# Mutational analysis of a minibinder against an alkaline-shock protein

The target is an alkaline-shock protein from Alicyclobacillaceae, or possibly one domain of it. The binding site combines two N-terminal strands and their connecting loop with a largely hydrophobic helical surface.

Target sequence: MATTITSEFGKITIADDVIATAAGMAALDCYGLAGMAPRRAMRDGISTLLNRENPGRGVDVRSTGEGLTVDLSIVVSYGTRIPEVAANLREKVSYTLREIFGIETERINISVQGVKVLGDR

Starting sequence of the 65-residue binder: EKYEKIKIDFPLKLNGKPIYVPIEIYINKDNPDSKKFKELAEKVNSSPDPEKLFKKLIKLFKKKQ

Modelled complex:
Amino acid sequence: MATTITSEFGKITIADDVIATAAGMAALDCYGLAGMAPRRAMRDGISTLLNRENPGRGVDVRSTGEGLTVDLSIVVSYGTRIPEVAANLREKVSYTLREIFGIETERINISVQGVKVLGDR
Amino acid sequence: EKYEKIKIDFPLKLNGKPIYVPIEIYINKDNPDSKKFKELAEKVNSSPDPEKLFKKLIKLFKKKQ
Repeated sequence: MATTITSEFGKITIADDVIATAAGMAALDCYGLAGMAPRRAMRDGISTLLNRENPGRGVDVRSTGEGLTVDLSIVVSYGTRIPEVAANLREKVSYTLREIFGIETERINISVQGVKVLGDR
Repeated sequence: EKYEKIKIDFPLKLNGKPIYVPIEIYINKDNPDSKKFKELAEKVNSSPDPEKLFKKLIKLFKKKQ
């Protein structure tokens, strides 16, 4: 699936996996986020957290007739306020997609898959 | 009504190293004002600063005048 932006000059078509990559990159800059962890990757452990080579992992994008929906599966850092992390993440992703591609998101869903505890506090 | 397809590699910057993603652009051949849009799109992949050129292309694309 893809999102299409139309004007009198033509069309710009942006695939869902491109949008997912951009959303994941925006998420990597958010405070309190330990990583992106799709459900299948959780069976293999947390080795794919903060993956710069594939930042779209754990991000699902769906383009529907009602608009763009972005689903983020995250692992948060221990000691953070999850609702604040989620709110900041939602705002950052929405802003990034609007700023880079001019795309409005109808819905951003956040699923917290786990909490990462550093060993030496 | 006919469209000319152009593919570009857009750099998504993560503090430091860019990740290149493909974007498909269709140029409306029936609109003579699309020539600037086509010329910008064709130059993105060979530009020393593809991000700057793509942002200029998006700005031009959304201009309503």

All structures and binding outcomes here are computed predictions, not measurements.

In the starting model, binder strand 2 pairs with the target through backbone hydrogen bonds to target Phe9, Lys11 and Thr13. Binder strand 1 lies against the helical surface, helix 1 covers target Phe9, and helix 2 rests on the target strands. Each step mutates the running best, and a mutation is carried forward only if it improves predicted binding.

## 1. L14Q

With L14Q, the binder is predicted to bind the target just as strongly as the starting design. Leu14, in binder strand 1, contacts target Leu28 and Arg52, whereas glutamine lies against target Met25. The position appears to tolerate a polar side chain, and the starting design remains the running best.

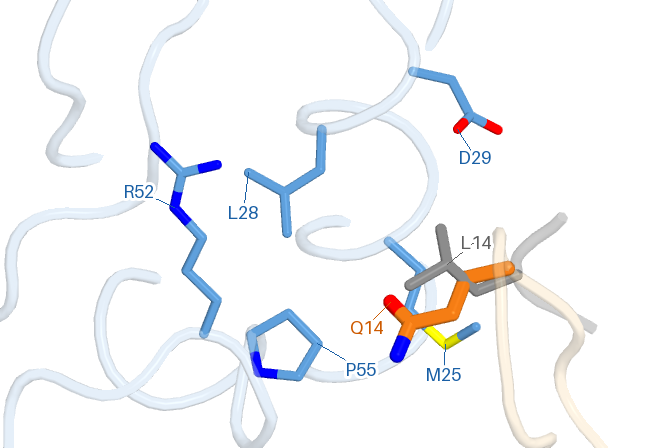
L14Q is shown with the old side chain in gray, the new one in orange, and target Met25, Leu28, Asp29, Arg52 and Pro55 in blue. Only one of the repeated predictions is pictured each time, with dashes for its possible hydrogen bonds; the text counts only contacts that most of the models share.

## 2. N28I

The prediction for N28I is unaffected binding. Isoleucine in binder strand 2 cannot make the side-chain hydrogen bond from Asn28 to the backbone of target Glu8. It keeps the backbone pairing and packing with target Phe9 and adds contact with target Gly10, which may offset the loss. Asn28 is retained.

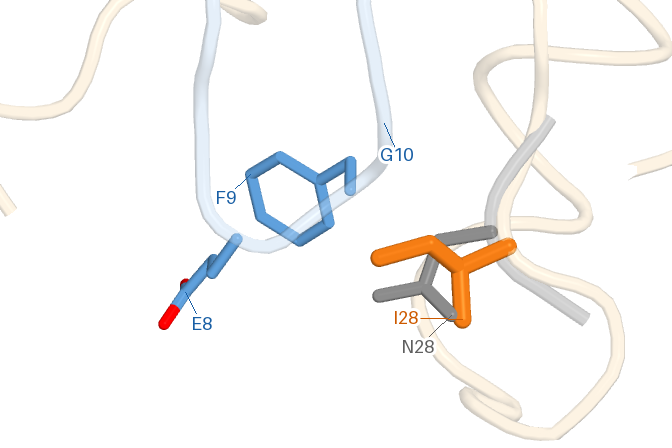
N28I is shown beside target Glu8, Phe9 and Gly10.

## 3. S34A

Carrying S34A, the binder is expected to bind no differently from the running best. Ser34, in binder helix 1, hydrogen-bonds to the backbone of target Phe9, while alanine simply rests against that residue. The hydroxyl therefore seems dispensable, but the mutation is not adopted.

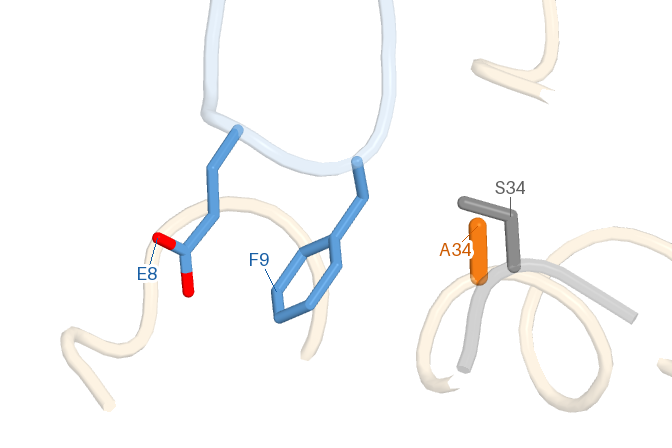
S34A is shown with target Glu8 and Phe9.

## 4. N15W

Following N15W, the modelled binder holds the target as strongly as before. Asn15, in a binder loop, only grazes target Asp29, and the larger tryptophan reaches target Arg52. Aromatic rings often pair well with arginine, but this contact brings no evident benefit, so Asn15 stays.

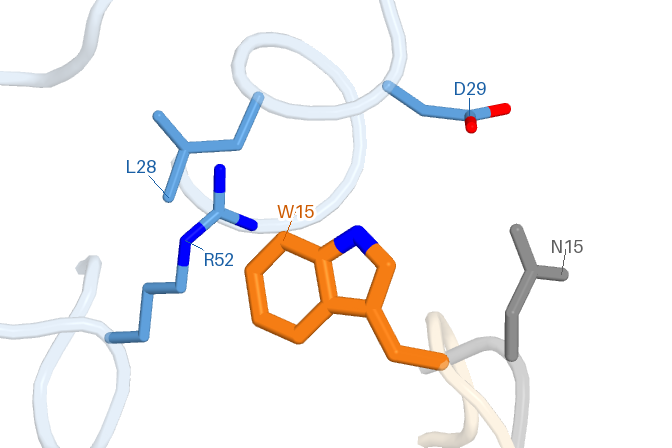
N15W appears alongside target Leu28, Asp29 and Arg52.

## 5. F61L

If the binder receives F61L, it is predicted to bind more strongly. Phe61, in binder helix 2, lies across target Ile5, Ser7 and Phe9 through Ile12. Leucine keeps most of this packing but gives up the target Phe9 contact and a backbone hydrogen bond to target Ser7.

Elsewhere, binder Phe37 gains contact with target Gly10 and binder Phe54 with target Ile12, while binder Asp33 approaches the like-charged target Glu8. The smaller hydrophobic side chain plausibly lets both binder helices settle against the target strands. F61L is carried forward.

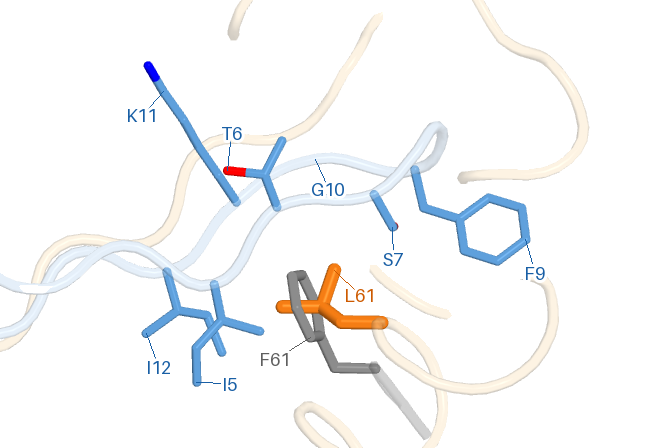
F61L is shown with target Ile5, Thr6, Ser7 and Phe9 through Ile12.

## 6. V21K

The computed result for V21K is unchanged binding relative to the F61L design. Lysine in binder strand 2 preserves the contact with target Val18, reaches target Thr21 and forms a salt bridge with target Asp17. Binder Ile23 meanwhile shifts from target Phe101 to target Val18. That rearrangement, or the cost of desolvating the charges, may cancel the benefit of the salt bridge. Val21 is kept.

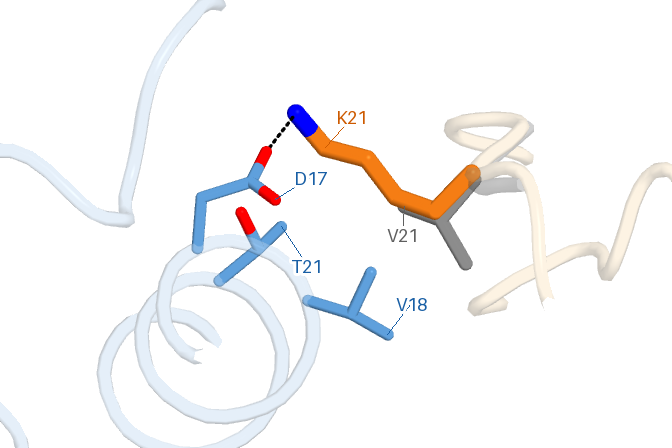
V21K appears with target Asp17, Val18 and Thr21.

## 7. E24K

Carrying E24K, the binder is predicted to match the running best. Both residues in binder strand 2 make the same backbone hydrogen bond to target Thr13, which probably explains why charge reversal is tolerated. Binder Asp33 also moves away from target Glu8, without apparent benefit. Glu24 remains.

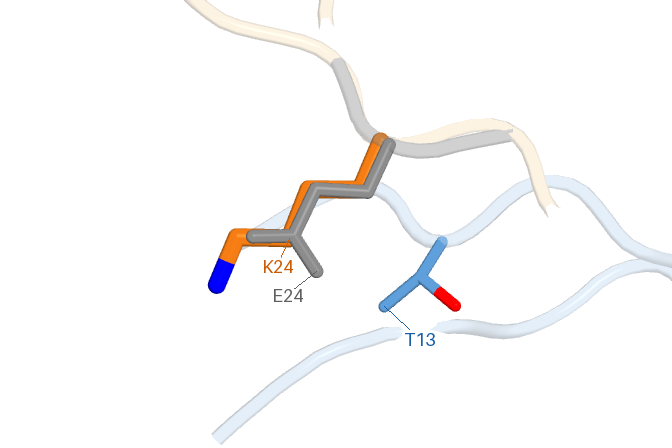
E24K is shown next to target Thr13.

## 8. Y26Q

After Y26Q, predicted binding is as strong as before. Glutamine in binder strand 2 preserves both the backbone pairing and the packing with target Lys11, suggesting that the aromatic ring is not required. Binder Asp33 again separates from target Glu8. The running best is unchanged.

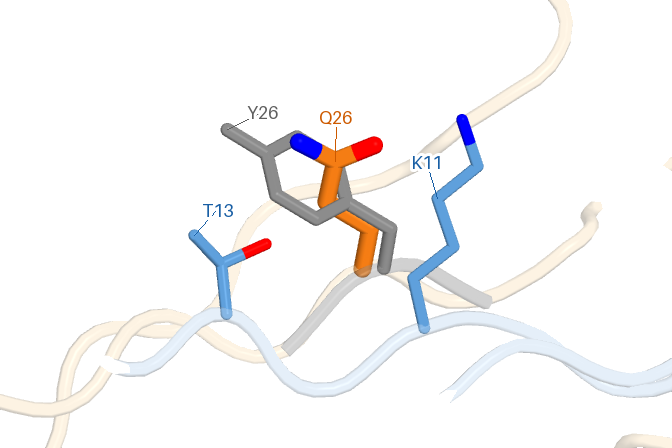
Y26Q is shown with target Lys11 and Thr13.

## 9. I27L

With I27L, the binder is expected to bind less strongly. Either side chain in binder strand 2 makes only marginal contact with target Phe9 and Gly10, so direct contacts do not explain the result.

Binder Tyr3 loses its packing against target Lys11, as does binder Ser34 against target Phe9. Conversely, binder Asn31 meets target Phe9, binder Leu61 hydrogen-bonds to target Ser7, and binder Asp33 leaves target Glu8. Losing a β-branched residue, which favors strands, may subtly alter the binder's own packing. Ile27 is retained.

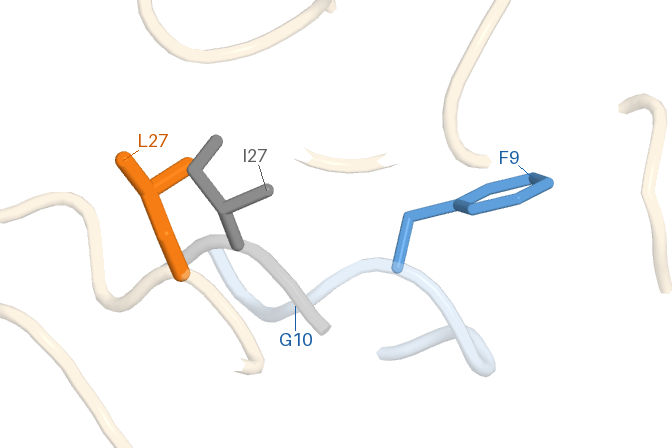
I27L appears beside target Phe9 and Gly10.

## 10. K55R

For K55R, the prediction is no change in binding. Lys55, in binder helix 2, lies against target Glu99 and forms a salt bridge with it, whereas arginine only brushes that residue. Binder Asp33 also moves off target Glu8. The salt bridge seems to contribute little, and Lys55 stays.

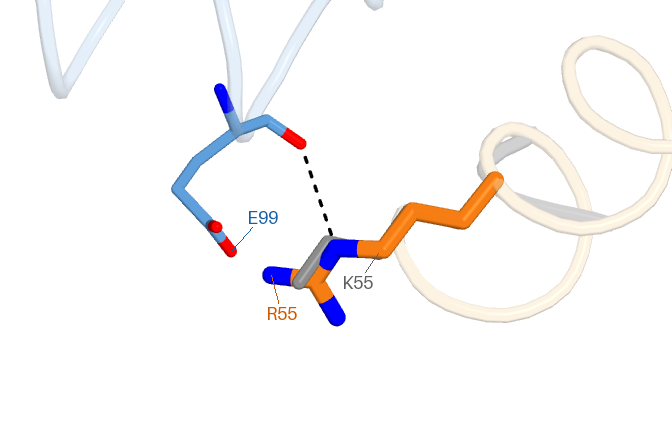
K55R is shown with target Glu99.

## 11. K64G

Carrying K64G, the design is predicted to be a stronger binder than the running best. Lys64, at the end of binder helix 2, has no persistent target contact, while glycine forms a backbone hydrogen bond with target Glu8.

Nearby, binder Leu57 gains packing against target Ile12, the backbone of binder Leu61 hydrogen-bonds to target Ser7, and binder Gln65 hydrogen-bonds to the backbone of target Thr6. Binder Asp33 no longer sits close to target Glu8. Replacing lysine apparently lets the binder's C terminus engage the target loop. K64G joins F61L in the running best.

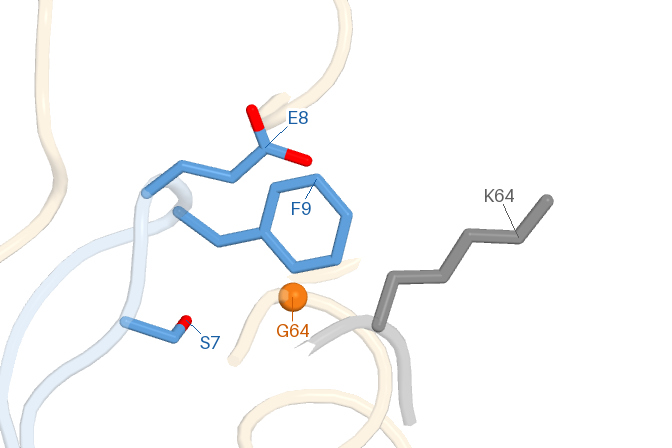
K64G is shown with target Ser7, Glu8 and Phe9.

## 12. L14I

Following L14I, modelled binding equals that of F61L/K64G. In this background, Leu14 in binder strand 1 rests on target Met25, and isoleucine does the same. Together with the glutamine result, this suggests loose requirements for shape and polarity. Leu14 is kept.

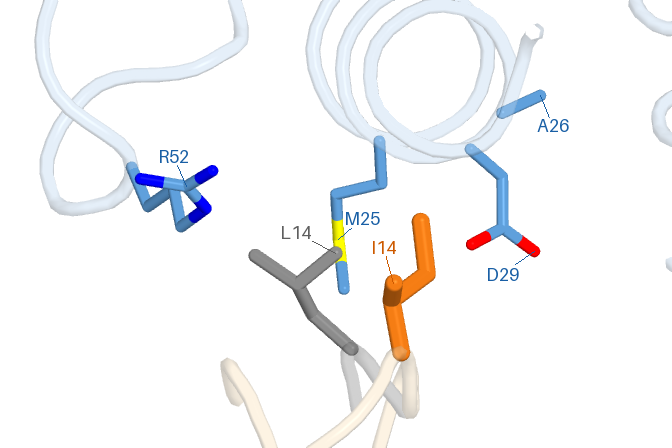
L14I appears with target Met25, Ala26, Asp29 and Arg52.

## 13. K62R

If the binder receives K62R, it is predicted to bind just as strongly. Lysine and arginine in binder helix 2 each contact target Ile5 and donate a hydrogen bond to the backbone of target Gly102. Either long, basic side chain seems to serve, and Lys62 remains.

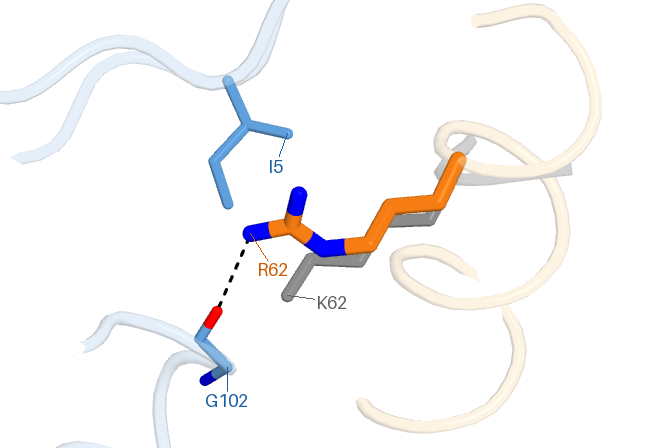
K62R is shown with target Ile5 and Gly102.

## 14. V21A

The computed result for V21A is poorer binding. Alanine in binder strand 2 still touches target Val18, but offers less nonpolar surface. Binder Phe37 also loses target Gly10, while binder Ile58 gains target Ile12. Because lysine, with its long aliphatic stem, is tolerated here, the position probably needs sufficient bulk more than valine specifically. Val21 is retained.

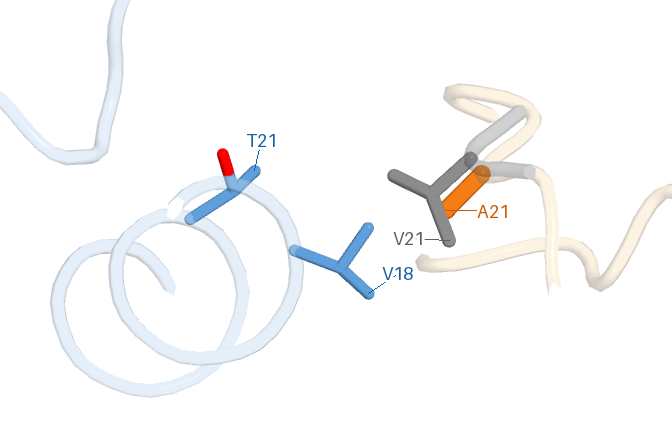
V21A appears beside target Val18 and Thr21.

## 15. D33E

Carrying D33E, the binder is expected to perform like the running best. Both acids in binder helix 1 lie against target Phe9, and the longer glutamate brings its charge near target Glu8. As in earlier steps, this like-charge proximity seems to matter little. Asp33 stays.

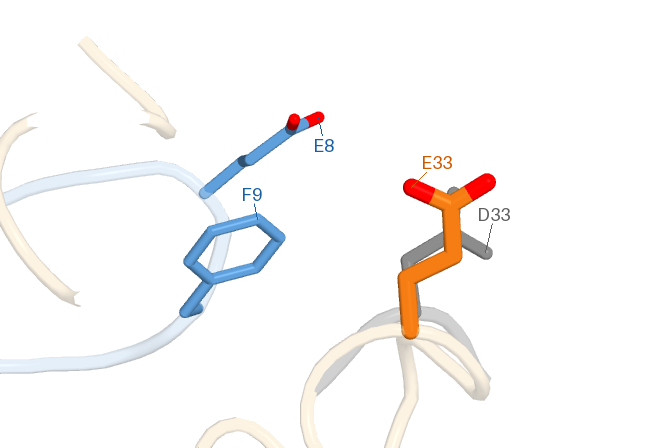
D33E is shown with target Glu8 and Phe9.

## 16. F54R

After F54R, the binder is predicted to bind more weakly. Phe54, in binder helix 2, sits against the hydrophobic target residues Ile12 and Phe101. Arginine leaves both, instead contacting target Ile100 and hydrogen-bonding to the backbones of target Glu99 and Ile100.

Binder Phe10, Leu12 and Ile19 also lose contact with target Ile100, Thr21 and Pro55, respectively, although binder Ile23 gains target Ile14. A charge in this nonpolar region likely disturbs more packing than its hydrogen bonds repay. Phe54 is kept.

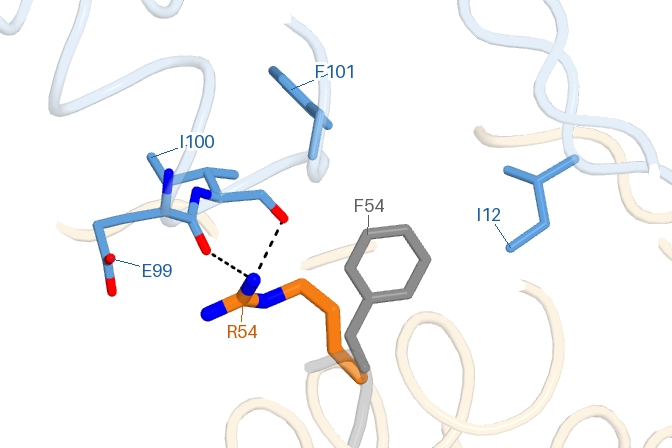
F54R is shown with target Ile12, Glu99, Ile100 and Phe101.

## 17. G64Y

With G64Y, the binder is expected to bind just as strongly. Tyrosine at the end of binder helix 2 trades the backbone hydrogen bond to target Glu8 for packing against target Glu8 and Phe9. Binder Leu60 gains target Phe9, while binder Leu57 loses target Ile12 and binder Leu61 loses its hydrogen bond to target Ser7.

The gain in step 11 therefore seems not to require glycine, and may reflect removing lysine or engaging the loop by either route. Gly64 remains.

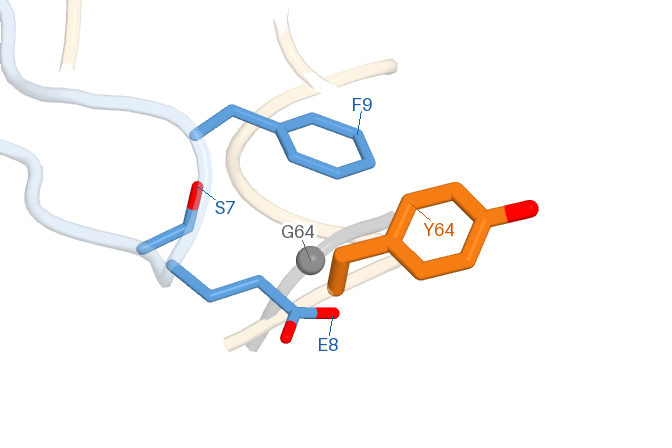
G64Y appears with target Ser7, Glu8 and Phe9.

## Final design and target preferences

The best design overall is F61L/K64G, which has a confidently modelled interface and is predicted to bind more strongly than the starting design.

Final sequence: EKYEKIKIDFPLKLNGKPIYVPIEIYINKDNPDSKKFKELAEKVNSSPDPEKLFKKLIKLLKKGQ

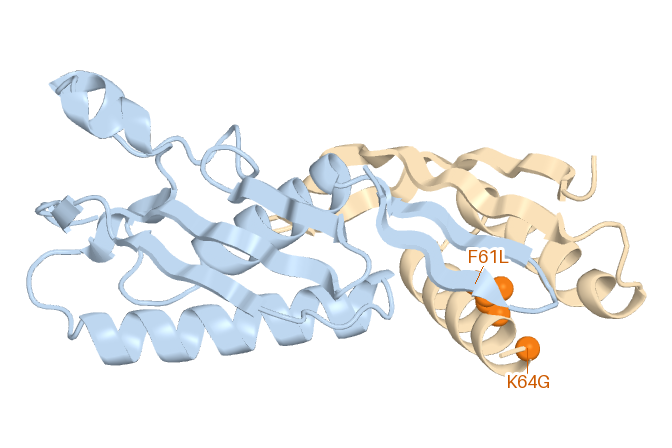
The final complex is shown with the target in pale blue, the binder in pale orange and the F61L/K64G changes as orange spheres.

The predictions favor a binder that pairs with the target's strand through backbone hydrogen bonds at binder positions 24, 26 and 28, where the tested side-chain changes are tolerated. Hydrophobic packing surrounds this pairing. Binder Phe54 bridges target Ile12 and Phe101, leucine is preferred to phenylalanine at binder position 61, and binder position 21 does better with more bulk than alanine against target Val18. Binder Phe10, Leu12, Ile23, Ile25 and Phe37 add nonpolar contacts, though they are untested.

Near the binder's C terminus, the models accept lysine or arginine at position 62 and favor glycine or tyrosine over lysine at position 64, where both engage the target loop. The tested salt bridges and extra loop contact from binder position 15 offer no predicted advantage. The changes to avoid in the binder, according to these predictions, are arginine at position 54, alanine at position 21 and leucine in place of the β-branched Ile27.